The target was thioredoxin from an unclassified Streptomyces.

Target sequence: MSTVRAITDDDFEEAVRSADRPVLVDFWAPWCGPCRAMGPILDAMAQAHEGRIDIVKVNLDESPQAAQRHGVSSIPALLLFSRGEVVTTLVGARPRTMIESAIADYL

Starting nanobody, numbered sequentially along the chain rather than by an antibody scheme: EVQLVESGGGLVQAGGSLRLSCAASGSISGIFIMGWYRQAPGKQRVVVASILSDGTATYSNSVKGRFTISRDNAKNTVYLQMNSLKPEDTAVYYCWLVDSYYRLYWGQGTQVTVSS

Co-folded model of the target and the binder:
């Protein structure tokens, strides 16, 4: 069971613009094996960094618009939002240490 | 460079049928999934149907029983057979696909207009 909150295109802008903390967005799909492998990693990170960042996920089978608007050209993709602006982008499945290193300034 | 070319759109009376095609050309490493979105005027782009390389298809509830998605893997082409068309099906229909490296490609769209 994932501790990462699922959002949709309908609530995407509120989730990333109204947050007091940075929001790490996981763009994924159920048919994407590497995307599914990221799930447990992101769950552990959401627990470890509770109160510092929010981690959410967007399923492209249901909600393609945010990915298109933000230029997501492959999945899995992790986009870190700070005050509604993308400040970090990671493409492809990555180990936890590499993800945390890339976003360290916001942890 | 990959290009997606949609065709088959047009004007049709309610109750009629159209068949959309989308051919992918260029250096494609393989295709996991192909599908269709549509965007009605003033609305968000929404999923219509998708099809995996093994032929497994998924449809939105609004089109189930009326639309059929299919693909020709040898031609890298996806089709959308649209039957029993309604005015609410009026939209720009966009083709999309995901390749074997999970890269996303989007078409330019084709207009479908259903008159009452």
């Amino acid at each position: 069971m994932s501790t990462v909150r699922a959002i949709t295109d309908d609530d995407f802008e509120e989730a990333v613009r109204s947050a007091d903390r940075p929001v790490l967005v996981d763009f994924w799909a159920p048919w994407c094996g590497p995307c599914r492998a990221m799930g447990p990693i992101l769950d552990a990170m959401a627990q470890a960094h509770e109160g510092r960042i929010d981690i959410v996920k967007v399923n492209l089978d249901e909600s393609p618009q945010a990915a298109q608007r933000h230029g997501v050209s492959s999945i899995p993709a992790l986009l870190l939002f700070s005050r509604g602006e993308v400040v970090t982008t990671l493409v492809g499945a990555r180990p936890r240490t590499m993800i945390e290193s890339a976003i360290a300034d916001y942890l | 460079e990959v290009q997606l070319v949609e065709s088959g759109g047009g004007l049709v009376q309610a109750g009629g049928s159209l068949r959309l095609s989308c051919a992918a050309s260029g250096s494609i490493s393989g295709i996991f999934i192909m599908g269709w979105y549509r965007q009605a005027p003033g609305k968000q782009r929404v999923v219509v149907a998708s099809i995996l390389s093994d032929g497994t298809a998924t449809y939105s509830n609004s089109v189930k029983g009326r639309f059929t998605i299919s693909r020709d893997n040898a031609k890298n082409t996806v089709y959308l057979q649209m039957n029993s068309l309604k005015p609410e099906d009026t939209a720009v229909y966009y083709c999309w696909l995901v390749d074997s490296y999970y890269r996303l490609y989007w078409g330019q769209g084709t207009q479908v207009t259903v008159s009452s």

All structures and outcomes here are computational predictions, and real binding may differ.

## Variant 1: positions 96 and 104

Changing the binder's tryptophan 96 to tyrosine and leucine 104 to phenylalanine, both in CDR3, was predicted to weaken binding. Trp96 had rested against the target's Trp31, while Leu104 had touched the target's Val72, Ser73 and Ile75 and made a backbone hydrogen bond with Ser73. The variant could not be placed reliably, and neither substitution could be blamed alone. The starting design remained the running best.

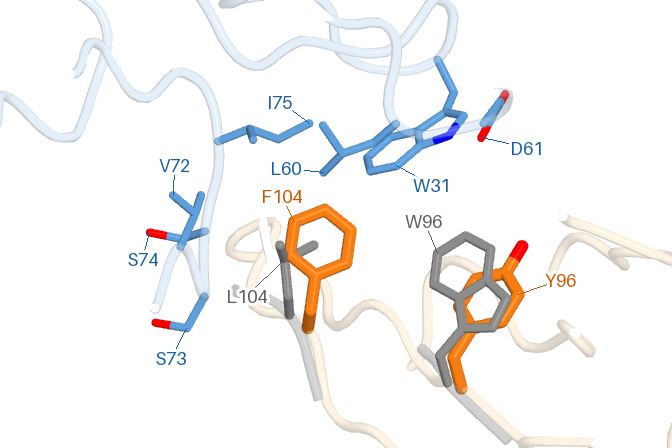
Tryptophan 96 to tyrosine and leucine 104 to phenylalanine near the target's Trp31 and Val72 to Ile75, with old side chains gray, new ones orange and target residues blue. These views use one predicted model apiece and draw its polar contacts as dashes; the discussion ignores those that don't recur across predictions.

## Variant 2: position 33

With isoleucine 33 changed to methionine in CDR1, the modelled interface improved. Both side chains lay against the target's Trp31, so no new partner explained the gain. Methionine is unbranched and flexible, and may have settled more comfortably on the flat indole ring. This variant became the running best.

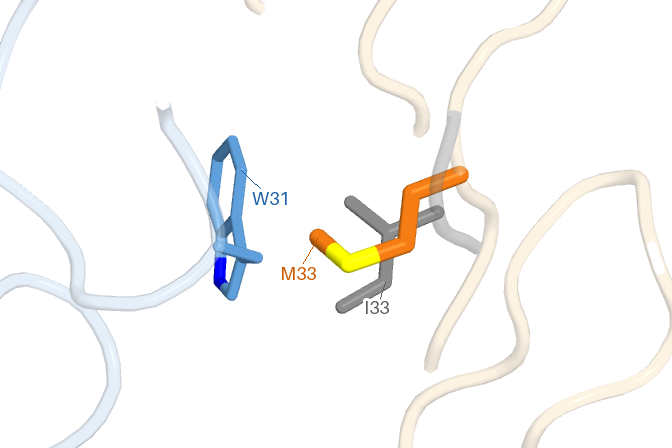
Isoleucine 33 to methionine beside the target's Trp31.

## Variant 3: positions 98 and 103

Two CDR3 substitutions, valine 98 to isoleucine and arginine 103 to leucine, were predicted to destabilize the complex severely. Val98 had sat against the target's Trp31, whereas Arg103 had only grazed its Ser73 and Ser74. No dependable binding arrangement emerged, and the effects of added bulk and lost charge could not be separated. Neither change was kept.

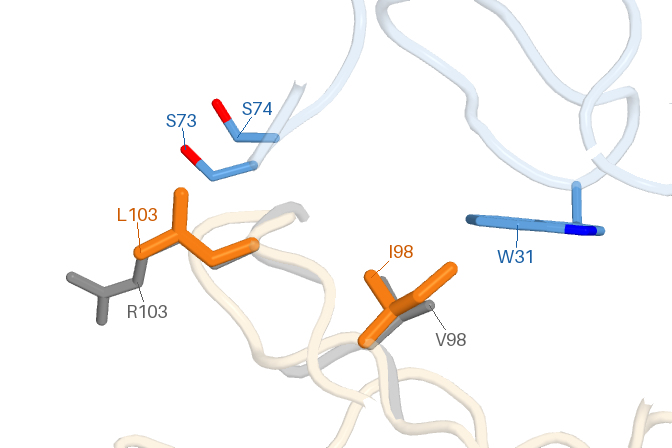
Valine 98 to isoleucine and arginine 103 to leucine, overlaid on the earlier pose near the target's Trp31, Ser73 and Ser74.

## Variant 4: position 33

Switching methionine 33 to aspartate was predicted to diminish binding. Methionine's contact with the target's Trp31 gave way to an uncertain pose. A short, charged side chain that favors water was probably a poor cover for a ring that both isoleucine and methionine had contacted. Met33 stayed.

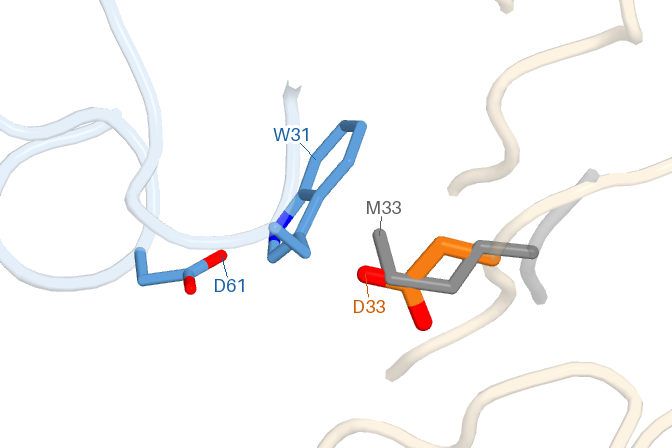
Methionine 33 to aspartate near the target's Trp31 and Asp61.

## Variant 5: position 102

The modelled interface deteriorated sharply on changing tyrosine 102 to isoleucine. This CDR3 tyrosine had spanned the target's Trp31, Cys32, Pro34 and Ile75, at the thioredoxin active site, and its backbone had hydrogen-bonded to that of Ile75. With isoleucine the complex was poorly defined, suggesting that this patch needed a broad ring as well as hydrophobicity. The substitution was dropped.

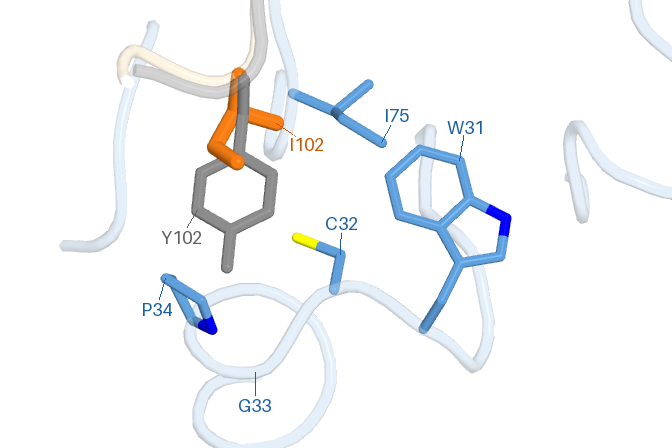
Tyrosine 102 to isoleucine, overlaid on the earlier pose by the target's Trp31, Cys32, Pro34 and Ile75.

## Variant 6: position 104

Changing leucine 104 to tyrosine was predicted to be highly damaging. In the running best, leucine had lain along the target's loop from Ser73 to Ile75, with a backbone hydrogen bond to Ser73. The variant had no trustworthy placement, perhaps because a long, rigid ring could not fit where the two backbones came so close. Leu104 was retained.

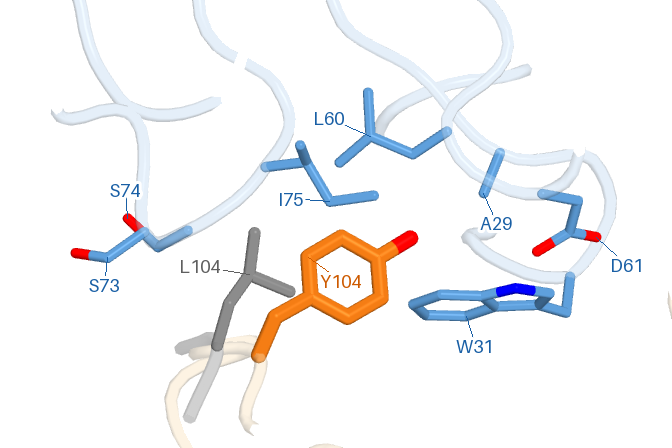
Leucine 104 to tyrosine near the target's Ser73, Ser74 and Ile75.

## Variant 7: position 102

Substituting tyrosine 102 to tryptophan was predicted to strengthen binding. Tryptophan preserved the contacts with the target's Trp31, Cys32, Pro34 and Ile75, along with the backbone bond to Ile75. Its larger double ring probably covered the same nonpolar patch more fully. Trp102 joined Met33 in the running best.

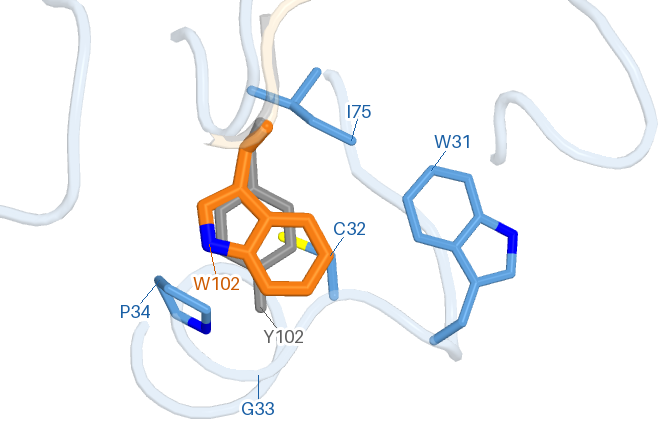
Tyrosine 102 to tryptophan among the target's Trp31, Cys32, Pro34 and Ile75.

## Variant 8: position 98

On its own, valine 98 to isoleucine was predicted to weaken binding greatly. Valine had touched the target's Trp31, but with isoleucine the nanobody's position became unclear. The two side chains differ by a single methylene group, so space here appeared tight. Val98 stayed.

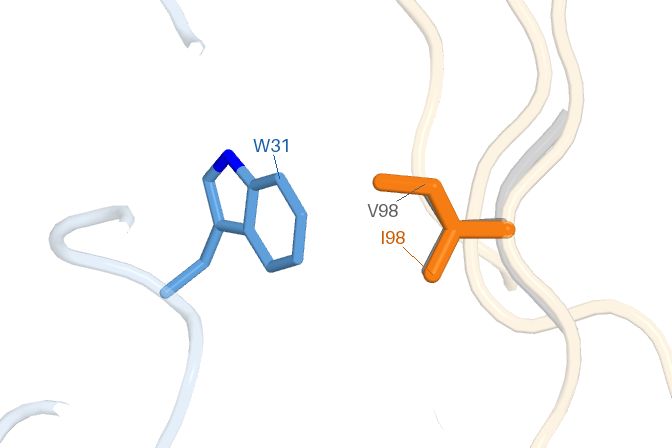
Valine 98 to isoleucine next to the target's Trp31.

## Variant 9: position 32

In CDR1, phenylalanine 32 to arginine was predicted to destabilize the complex markedly. Phe32 had been another partner of the target's Trp31, and the variant yielded no reliable pose. Although arginine can stack on aromatic rings, its charge may have been costly within this nonpolar cluster. It was not carried forward.

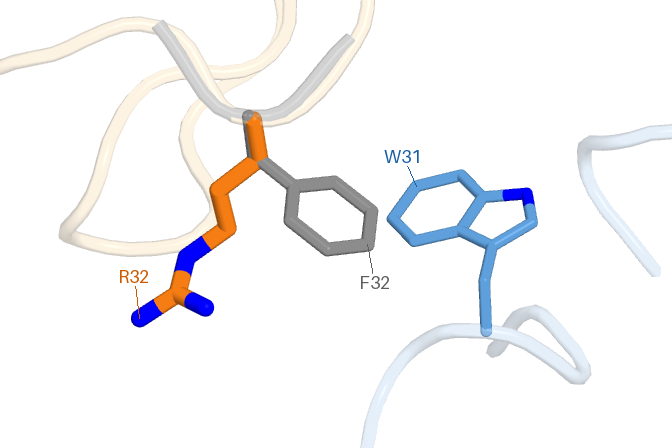
Phenylalanine 32 to arginine, overlaid on the earlier pose beside the target's Trp31.

## Variant 10: position 98

A large loss of binding was predicted for valine 98 to asparagine. Valine's contact with the target's Trp31 could no longer be traced in the uncertain model. Asparagine is close to valine in size, so its polar amide was the likelier problem, being costly to bury without hydrogen-bond partners. The running best was unchanged.

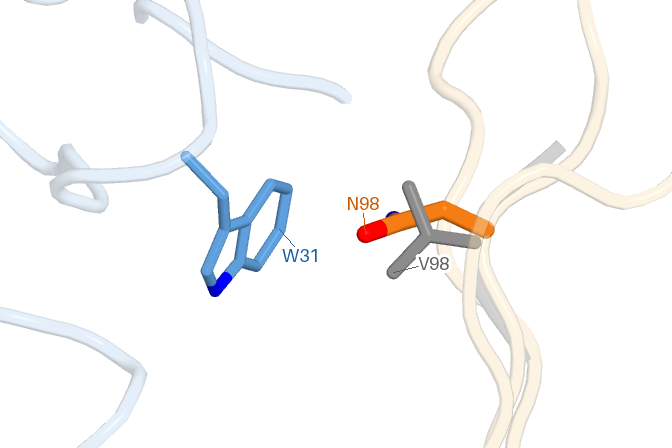
Valine 98 to asparagine, overlaid on the earlier pose beside the target's Trp31.

## Variant 11: position 103

Changing arginine 103 to glutamate was predicted to diminish binding sharply. Arginine had merely brushed the target's Ser73 and Ser74, yet the variant lacked a credible pose. Such light contacts did not explain the loss. Reversing the charge may have disfavored an acidic target or disturbed the shape of CDR3. Arg103 was kept.

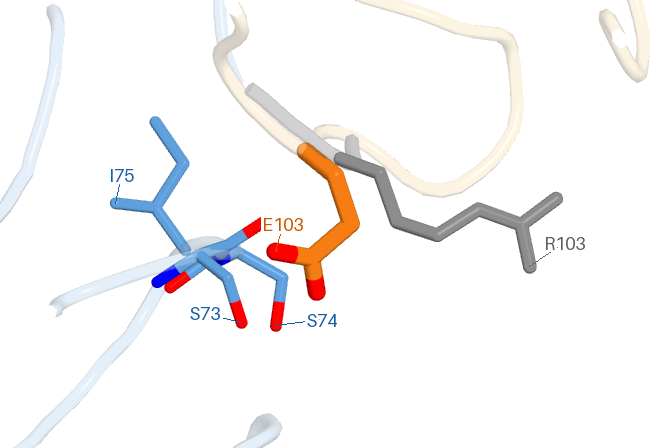
Arginine 103 to glutamate, overlaid on the earlier pose near the target's Ser73, Ser74 and Ile75.

## Variant 12: positions 98 and 102

Combining valine 98 to tyrosine with tryptophan 102 to arginine made the modelled interface deteriorate badly. Both original residues had touched the target's Trp31, and Trp102 had also reached its Cys32, Pro34 and Ile75. The complex was left unresolved. Crowding at 98, charge at 102 or both could have been responsible, and both substitutions were discarded.

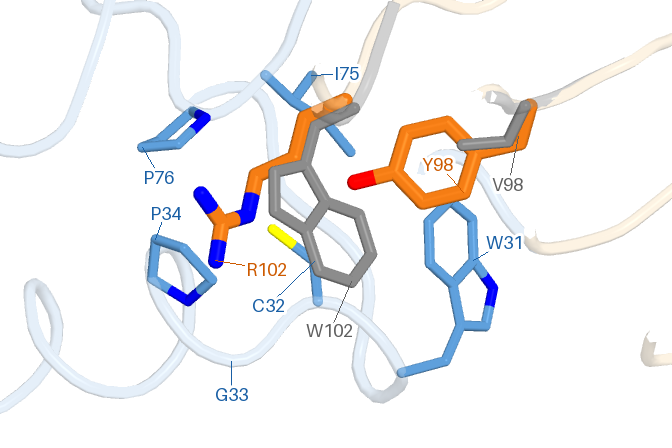
Valine 98 to tyrosine and tryptophan 102 to arginine, overlaid on the earlier pose by the target's Trp31, Cys32, Pro34 and Ile75.

## Variant 13: positions 32 and 104

Together, phenylalanine 32 to isoleucine and leucine 104 to serine were predicted to be very damaging. Phe32 had met the target's Trp31, and Leu104 its Ser73 to Ile75 stretch, but the variant could not be positioned with confidence. Serine would offer that loop little nonpolar surface, although this pairing did not isolate its effect. The running best stood.

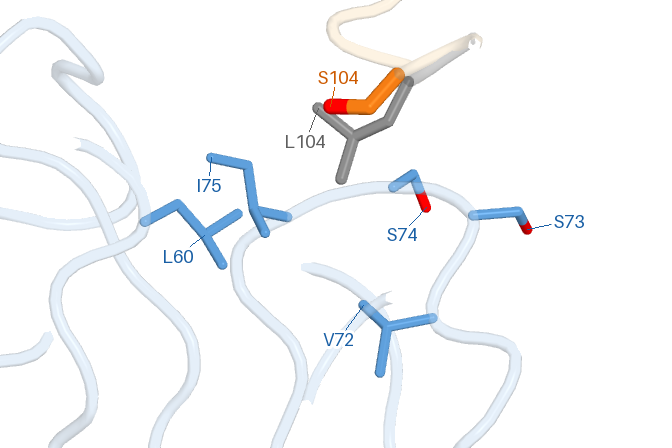
Leucine 104 to serine, overlaid on the earlier pose along the target's Val72 to Ile75.

## Variant 14: position 104

Changing leucine 104 to isoleucine was predicted to boost binding. The backbone hydrogen bond to the target's Ser73 persisted, as did contact with Ser73 and Ser74, while Val72 replaced Ile75 as a partner. Isoleucine branches nearer the backbone and favors extended conformations, which may have suited this strand-like pairing. The variant became the running best.

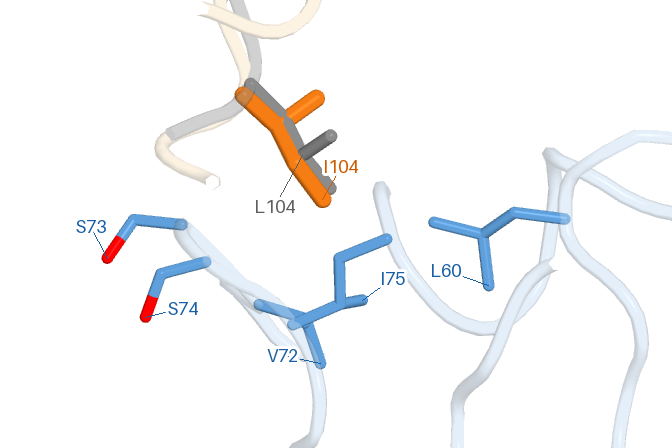
Leucine 104 to isoleucine along the target's Val72 to Ile75.

## Variant 15: position 102

Reverting tryptophan 102 to tyrosine was predicted to weaken binding substantially. Tyrosine still reached the target's Trp31, Cys32, Pro34 and Ile75 and kept the backbone bond to Ile75. The identity of the partners therefore did not explain the drop, though it agreed with variant 7 in favoring the larger ring. Trp102 remained.

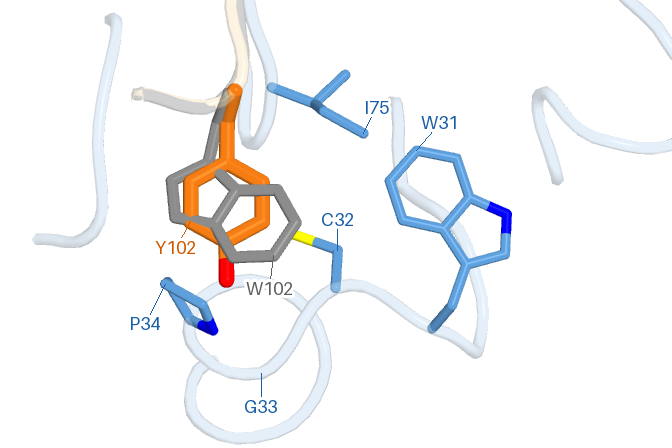
Tryptophan 102 to tyrosine among the target's Trp31, Cys32, Pro34 and Ile75.

## Variant 16: position 98

Valine 98 to tyrosine, this time alone, was predicted to destabilize the complex severely. Where valine had nestled against the target's Trp31, tyrosine gave no convincing arrangement. An aromatic ring can be a good partner for tryptophan, but there was probably too little room for one here. Val98 was retained.

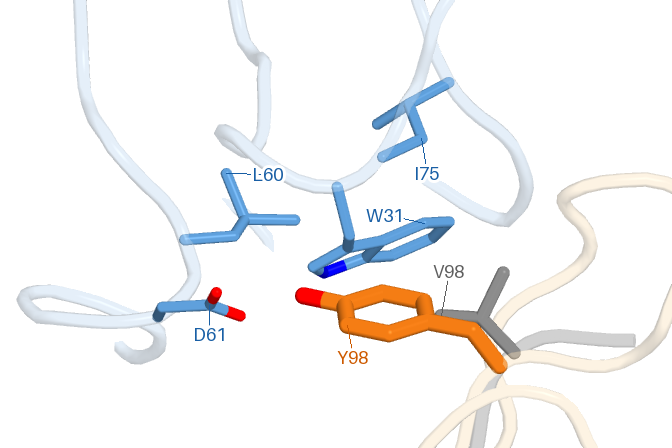
Valine 98 to tyrosine near the target's Trp31, Leu60, Asp61 and Ile75.

## Variant 17: positions 32 and 101

Pairing phenylalanine 32 to isoleucine with tyrosine 101 to asparagine was predicted to be advantageous. Ile32 maintained phenylalanine's contact with the target's Trp31, while position 101 in CDR3 had no consistent target contact before or after. The contacts did not reveal which substitution helped. The result did suggest that serine had been the main liability in variant 13, though the backgrounds differed. Both changes entered the running best.

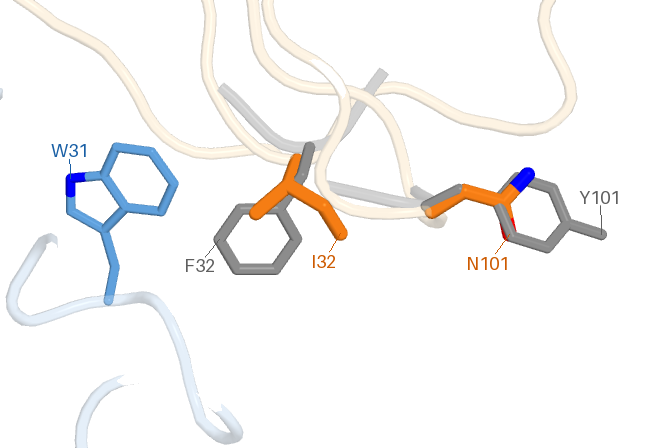
Phenylalanine 32 to isoleucine and tyrosine 101 to asparagine, shown with the target's Trp31.

## Variant 18: position 98

In this new background, valine 98 to isoleucine was predicted to diminish binding, though less drastically than in variant 8. Isoleucine now held a defined position against the target's Trp31, as valine had. The surrounding substitutions may have made the extra bulk easier to accommodate, but valine was still preferred and was kept.

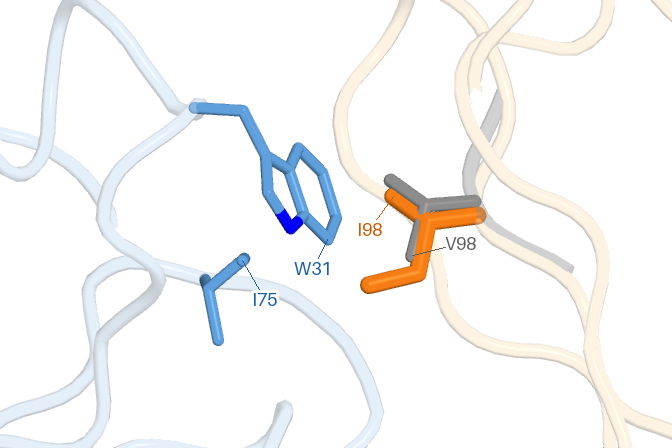
Valine 98 to isoleucine near the target's Trp31 and Ile75.

## What the predictions favor

The best design overall was variant 17, which carried Ile32, Met33, Asn101, Trp102 and Ile104. It had a confidently modelled interface and was predicted to bind far better than the starting nanobody.

Final sequence: EVQLVESGGGLVQAGGSLRLSCAASGSISGIIMMGWYRQAPGKQRVVVASILSDGTATYSNSVKGRFTISRDNAKNTVYLQMNSLKPEDTAVYYCWLVDSNWRIYWGQGTQVTVSS

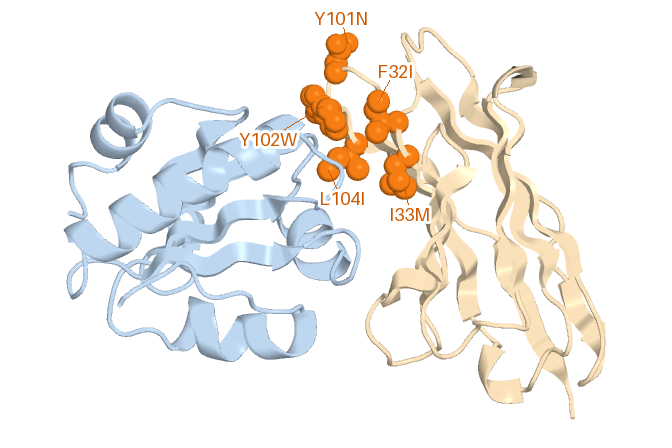
The final complex, with the target pale blue, the binder pale orange and side chains that differ from the start as orange spheres.

The predictions favored a nonpolar cluster around the target's Trp31, formed by the binder's Ile32, Met33, Leu52, Val98 and Trp102. Position 98 did best with small, hydrophobic valine, position 33 with flexible methionine, and position 102 with tryptophan, which also reached the target's Cys32, Pro34 and Ile75. Position 104 favored an aliphatic side chain, preferably isoleucine. Backbone hydrogen bonds from binder positions 102 and 104 to the target's Ile75 and Ser73 persisted through every gain.

The binder's framework supplied another part of the modelled interface. Tyr37 and Arg45 hydrogen-bonded to the target's Gln68, and the Arg45 backbone to its Gln65. The binder's Gln44, Val47 and Trp106 made further contacts in and around that helix, and its CDR3 residue Trp96 touched the target's Leu60. The framework positions were never varied, so their preferences remained unknown.

The predictions argued against arginine at binder position 32, aspartate at 33, added bulk or polarity at 98, smaller side chains at 102, glutamate at 103 and tyrosine at 104. Overall, they favored closely fitted hydrophobic side chains around the target's Trp31, with the backbone pairing to its Ser73 to Ile75 loop left intact.